# Mutating a minibinder against Wallemia glutathione peroxidase

The target was glutathione peroxidase from Wallemia.

Target sequence: MSAIAQLVEKTIADNVIAVFSKSYCPFCTRTKNLIKQLPVKPDNVAILELDERPDGADIQAYLLDKTGQRSVPNVFVKQQHIGGNDDFQAAHASGKIVQLLQGN

Starting minibinder sequence: DLGIPLNVTASSSLEEQIRELARYFREMYERTGSEVALLVARAFEKAAEGDPEDADDIISFAEREFPNLPESLKRLMARIRRELQ

Modelled complex:
């Protein structure tokens, strides 16, 4: 397993919510704002800003291979790939995100 | 239409075109106070500086937030999208 793969998989495994993001992306901003409303401790949320990392492009390429999604935000909740901002907003609106956070 | 001029020619580079979108939304912020316009302007500035392919998602966001953009701006957005293909 490459160093990039190890980093991505550990980020997803160790956190209740993991978001692969770009700091200037408006859809990423919408995702981050929604996360602030969720019943999750900040310490259990990882947000990696790919534009602020030298390995960001490699991380994004790995995520494309892993999930089929190149775009950011790329959201995982309880190790389940949720998708982008539209998917995350829809999953929240249906109650799925809160259900996952409660262990259901 | 705020009457904000676009300064783009047939020879303008992809980066110059994206920076012109950024200038449009920054001016919109200055005239209207729209914080969403400022968010969009900053996003286009960063895409132009680093990764022009990010402009496609920013255009999609802007179109959702501002459904009545002037036709000249929409034409520039369409031109940028064609060049990204």
């Amino acid at each position: 397993m490459s160093a990039i793969a190890q980093l991505v998989e550990k980020t997803i495994a160790d956190n209740v919510i993991a978001v692969f993001s770009k700091s200037y992306c408006p859809f990423c901003t919408r995702t981050k704002n929604l996360i602030k409303q969720l019943p999750v401790k900040p310490d259990n949320v990882a947000i990696l800003e790919l534009d602020e990392r030298p390995d960001g492009a490699d991380i994004q390429a790995y995520l494309l291979d892993k999930t089929g999604q190149r775009s950011v935000p790329n959201v995982f909740v309880k190790q389940q790939h949720i998708g982008g901002n539209d998917d995350f907003q829809a999953a929240h609106a249906s109650g799925k995100i809160v259900q996952l956070l409660q262990g259901n | 239409d705020l009457g904000i001029p676009l300064n783009v020619t047939a020879s303008s580079s992809l980066e110059e075109q994206i920076r012109e979108l950024a200038r449009y939304f920054r001016e919109m912020y200055e005239r209207t106070g729209s914080e969403v316009a400022l968010l969009v302007a900053r996003a286009f500035e960063k895409a132009a500086e680093g990764d022009p392919e990010d402009a496609d998602d920013i255009i999609s966001f802007a179109e959702r937030e501002f459904p009545n953009l002037p036709e000249s701006l929409k034409r520039l957005m369409a031109r940028i999208r064609r060049e990204l293909q």

No binding was measured for these designs; every structure and outcome described here is a computed prediction.

(1) The first mutant carried Phe61→Tyr in the binder's third helix, and its predicted binding was far weaker than that of the starting design. Phe61 had rested against the target's Pro26, Phe27 and Arg30. With tyrosine there, the binder adopted a different pose, and the new ring met the target's Tyr24, Cys25 and Pro26. The two side chains differ only by a hydroxyl, which suggests that the original site had little room for an extra polar group. The starting design remained the running best.

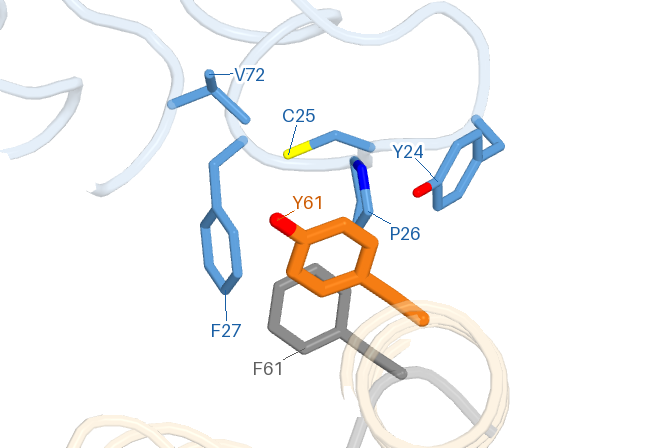
Phe61→Tyr with the old binder laid onto the new pose, showing the old side chain in gray, the new one in orange, and the target's Tyr24, Cys25, Pro26, Phe27 and Val72 in blue. Only one of the repeated predictions is pictured each time, with dashes for its possible hydrogen bonds; the text counts only contacts that most of the models share.

(2) Ile58→Leu and Phe61→Leu, made together in the third helix, were strongly disfavored by the calculation. Ile58 had only grazed the target's Pro26, whereas Phe61 had covered that proline and two nearby residues. The mutant could not be placed reliably on the target, so there were no new contacts to inspect. Losing the broad aromatic face is a plausible cause, but the effects of the two mutations could not be separated.

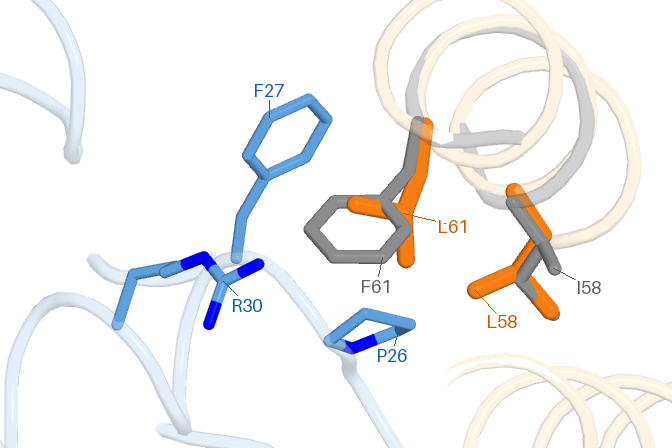
Ile58→Leu and Phe61→Leu laid onto the earlier design's pose, beside the target's Pro26, Phe27 and Arg30.

(3) Asp54→Leu, near the start of the third helix, was predicted to destabilize the complex severely. The aspartate had nestled against the target's Lys22 and Tyr24, forming a salt bridge with the first and a hydrogen bond with the second. A leucine side chain can make neither interaction, which probably explains why no dependable binding mode emerged.

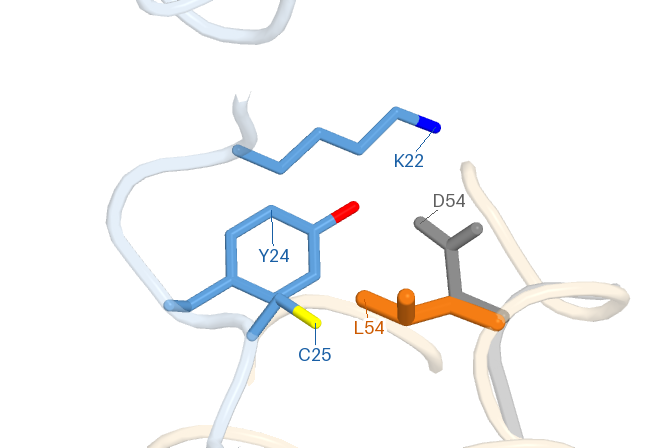
Asp54→Leu superimposed on the earlier design's pose, with the target's Lys22, Tyr24 and Cys25.

(4) With Phe61→Met, predicted affinity was much lower. The binder's position became uncertain, leaving no clear replacement for the ring's contacts with the target's Pro26, Phe27 and Arg30. Methionine is hydrophobic, but it is flexible and has no flat face to lay against a proline or another ring. Hydrophobicity alone was apparently not enough here.

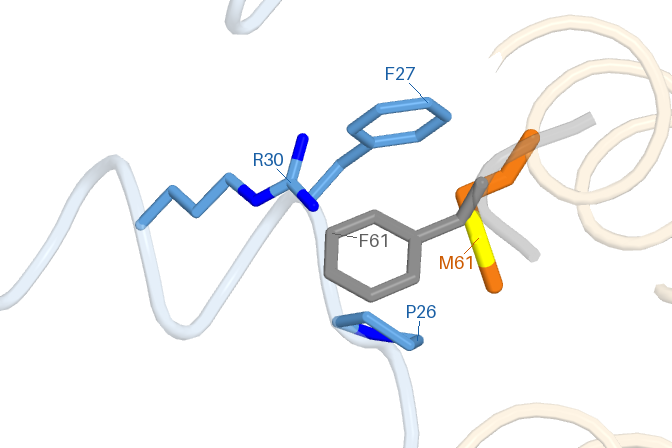
Phe61→Met beside the target's Pro26, Phe27 and Arg30.

(5) The calculation heavily disfavored Ala43→Pro, in the binder's second helix. The alanine's methyl group had touched the target's Pro26, and the mutant had no well-defined place on the target. Proline lacks the backbone NH that a helix uses for hydrogen bonding, so it may have distorted this part of the binding surface.

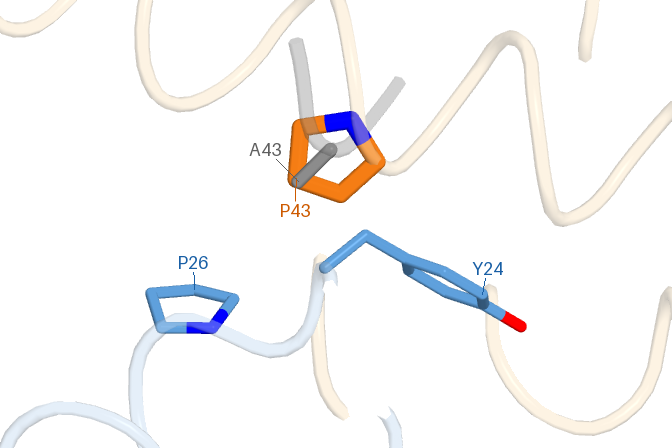
Ala43→Pro near the target's Tyr24 and Pro26.

(6) Val36→Ala and Ala43→Met, both in the second helix, made predicted binding far weaker. Val36 had made no consistent contact with the target, while Ala43 had sat directly against its Pro26. No trustworthy arrangement of the complex was found. The longer methionine could have crowded the interface, although trimming the valine might also have disturbed the binder's own packing.

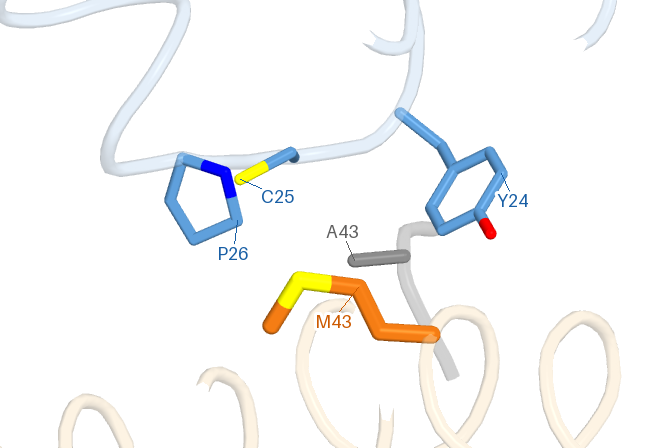
Ala43→Met with the target's Tyr24, Cys25 and Pro26.

(7) Predicted affinity was far lower for Phe61→Trp. Tryptophan kept an aromatic ring at the position that had faced the target's Pro26, Phe27 and Arg30, yet the mutant did not settle into a clear pose. Its indole was perhaps too large for the space. Together with the tyrosine and methionine results, this pointed to a site sensitive to the exact shape of the side chain.

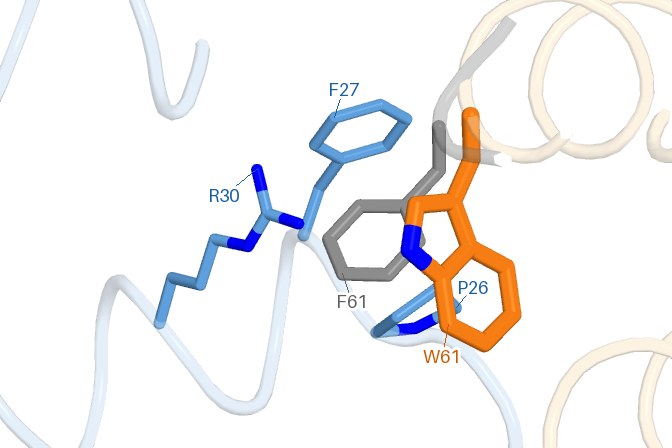
Phe61→Trp alongside the target's Pro26, Phe27 and Arg30.

(8) Pairing Ala43→Met with Glu65→Tyr, in the third helix, was predicted to destabilize the complex greatly. The original residues had supplied a close contact with the target's Pro26 and a salt bridge to its Arg30, respectively. Where their replacements would lie remained unresolved. Both mutants containing Met43 had now fared badly, which cast suspicion on it, but each had carried a second mutation.

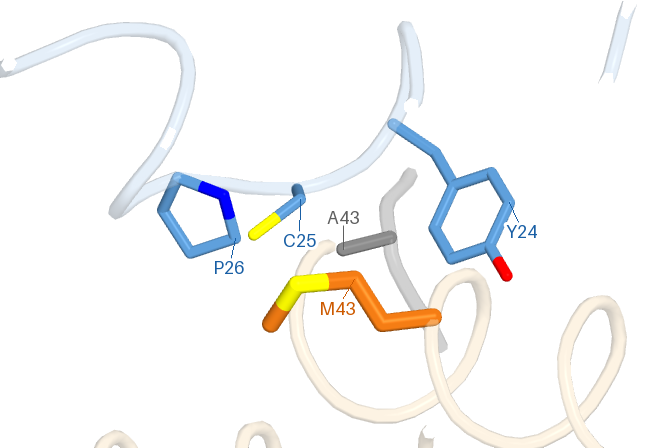
Ala43→Met next to the target's Tyr24, Cys25 and Pro26.

(9) On its own, Glu65→Tyr gave much weaker predicted binding. The salt bridge to the target's Arg30 disappeared, and the tyrosine only brushed that arginine. New contacts appeared elsewhere, with the binder's Ala43, Glu53 and Ser60 meeting the target's Tyr24, Arg70 and Phe27, respectively. These evidently did not make up for the change, in which the lost negative charge was a likely cost.

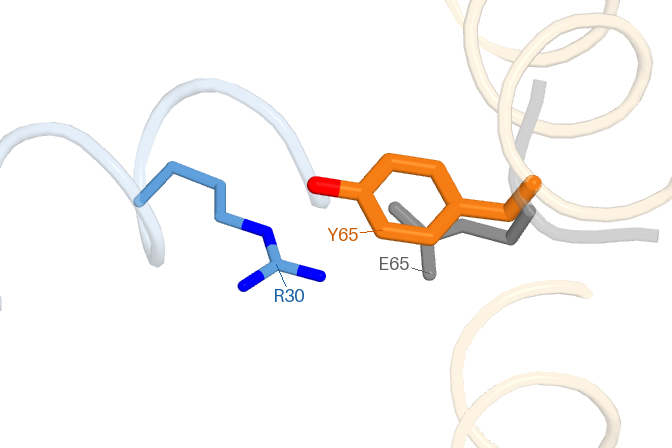
Glu65→Tyr and the target's Arg30.

(10) Ala43→Tyr was strongly disfavored by the calculation. A large ring replaced the methyl group that had fitted against the target's Pro26, and the binder could no longer be positioned with confidence. As a single mutation, this was cleaner evidence that the second helix passed too close to the target to accept bulk here. The starting design was still the running best.

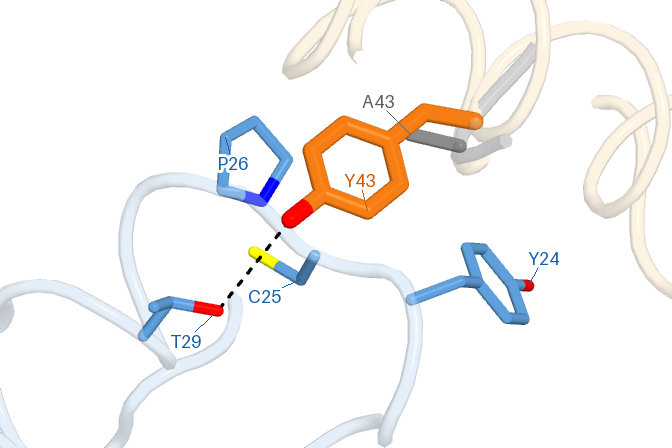
Ala43→Tyr among the target's Tyr24, Cys25, Pro26 and Thr29.

(11) Gly50→Tyr, at the end of the second helix, was predicted to stabilize the complex greatly, and this mutant became the running best. Glycine had made no lasting contact with the target. The tyrosine lay against the target's Lys22, Tyr24 and Asp51 and formed a hydrogen bond to the backbone of the target's Leu50. The binder's Glu53 and Asp57 also gained contacts with the target's Arg70 and Phe27, respectively. The ring seems to have filled unused space while its hydroxyl found a polar partner, extending the interface without sacrificing a useful side chain.

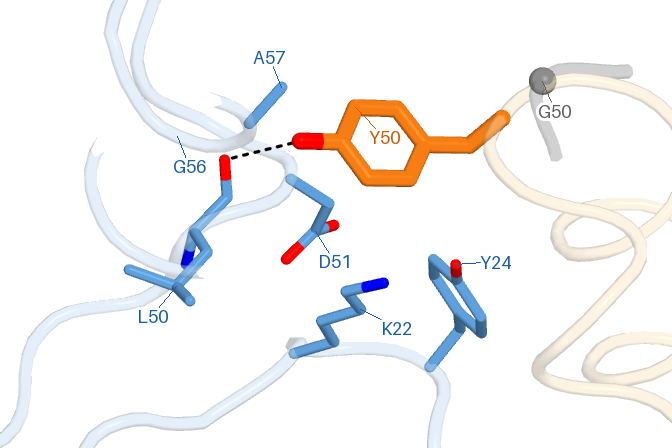
Gly50→Tyr with the target's Lys22, Tyr24, Leu50, Asp51, Gly56 and Ala57.

(12) Adding Phe61→Leu to the Tyr50 design left predicted affinity far lower than that of the running best. Leucine still reached the target's Pro26 and Phe27 but no longer touched its Arg30. The binder's Arg64 also ended up near that arginine, bringing two positive charges together. Reduced packing and repulsion may both have contributed, and this time the loss could be traced to the mutation at position 61 alone.

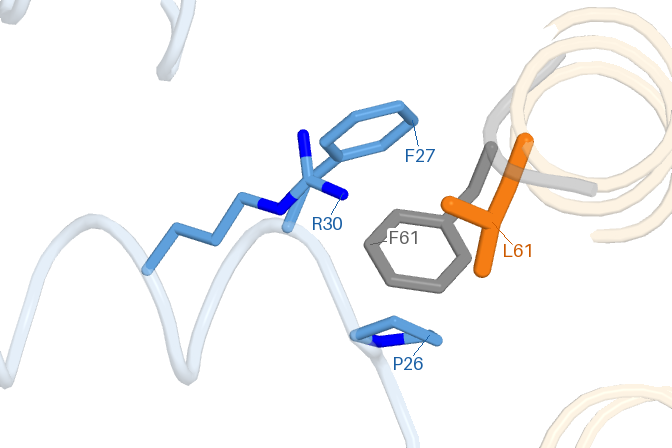
Phe61→Leu near the target's Pro26, Phe27 and Arg30.

(13) Predicted binding was much weaker when Asp54→Tyr was combined with Glu65→Tyr. The pair removed the carboxylates that had formed salt bridges to the target's Lys22 and Arg30, and Asp54 had also been a hydrogen-bond partner for the target's Tyr24. No convincing pose remained. Since Glu65→Tyr had already been damaging alone in the starting design, the share due to Tyr54 was unknown.

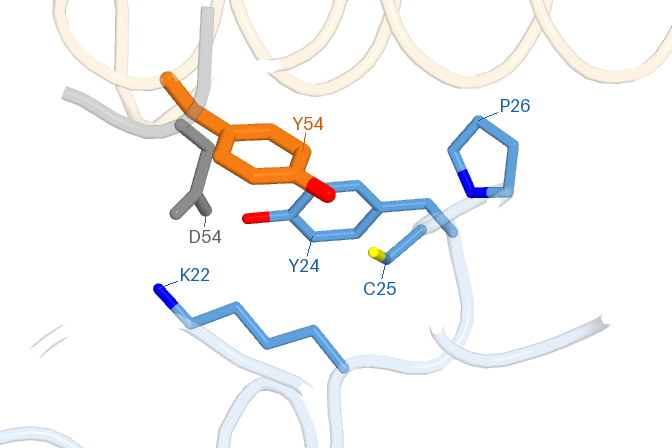
Asp54→Tyr beside the target's Lys22, Tyr24, Cys25 and Pro26.

(14) The charge reversal Glu65→Lys was predicted to destabilize the complex. Where glutamate had paired with the target's Arg30, lysine placed a positive charge close to it, and the binder's Phe61 lost its contact with the same arginine. Repulsion is the natural explanation, and it may have unsettled the neighboring packing too.

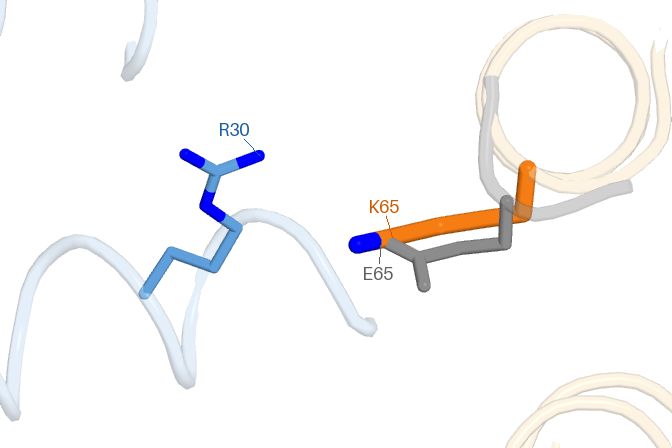
Glu65→Lys shown with the target's Arg30.

(15) Leu39→Glu in the second helix and Arg64→Gln in the third together gave higher predicted affinity, and both joined Tyr50 in the running best. Glu39 touched the target's Pro26, as leucine had. Gln64 kept the contact with the target's Phe27 but gave up the arginine's salt bridge to the target's Asp86. These contacts did not explain the gain. A less positive binder might suit a site bearing Lys22, Arg30 and Arg70, but neither mutation was tested alone.

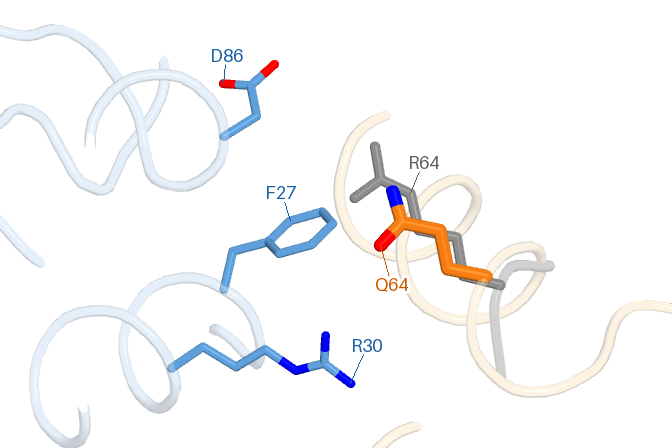
Arg64→Gln with the target's Phe27, Arg30 and Asp86.

(16) The calculation sharply disfavored Asp54→Ala combined with Glu65→Asp, so neither was kept. In the running best, Asp54 still engaged the target's Lys22 and Tyr24, whereas Glu65 no longer held a steady contact. The mutant's placement was too uncertain to interpret. Removing the Asp54 carboxylate was the likelier cause, in line with the leucine result at that position, although shortening residue 65 could have mattered as well.

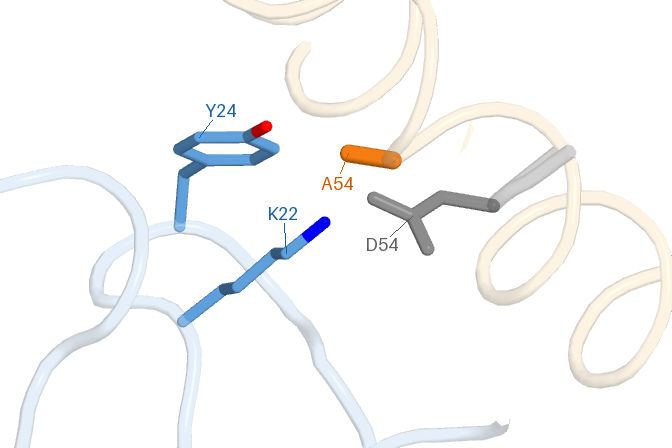
Asp54→Ala next to the target's Lys22 and Tyr24.

The best design overall carried Leu39→Glu, Gly50→Tyr and Arg64→Gln. Its predicted binding was far stronger than that of the starting design, and its interface was modelled with confidence.

Final sequence: DLGIPLNVTASSSLEEQIRELARYFREMYERTGSEVALEVARAFEKAAEYDPEDADDIISFAEQEFPNLPESLKRLMARIRRELQ

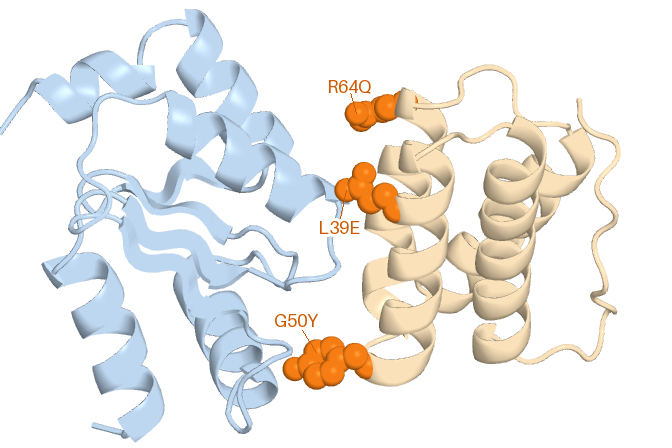
The whole final complex, with the target in pale blue, the binder in pale orange and the side chains that differ from the start as orange spheres.

The predictions favored a binder that covered two neighboring patches on this target. Around the target's Lys22 and Tyr24, they favored a tyrosine at binder position 50, for ring packing and a hydrogen bond to the target's backbone, and an aspartate at 54, for a salt bridge and a hydrogen bond. In the final model, the binder's Lys46 also leaned on Tyr24, its Asp51 paired with the target's Lys22 and Arg70, and its Glu53 paired with Arg70, though none of these three was mutated.

Around the target's Pro26, Phe27 and Arg30, the calculation preferred phenylalanine at binder position 61 to every alternative tried, along with a small, helix-friendly alanine at 43. Glu39 and Gln64 were favored as a pair, and glutamate remained the preferred residue at 65, even though its salt bridge did not persist. By these predictions, the things to avoid were bulk or proline at 43, loss of the carboxylate at 54, a change of side-chain shape at 61, and tyrosine or a positive charge at 65, beside the target's Arg30.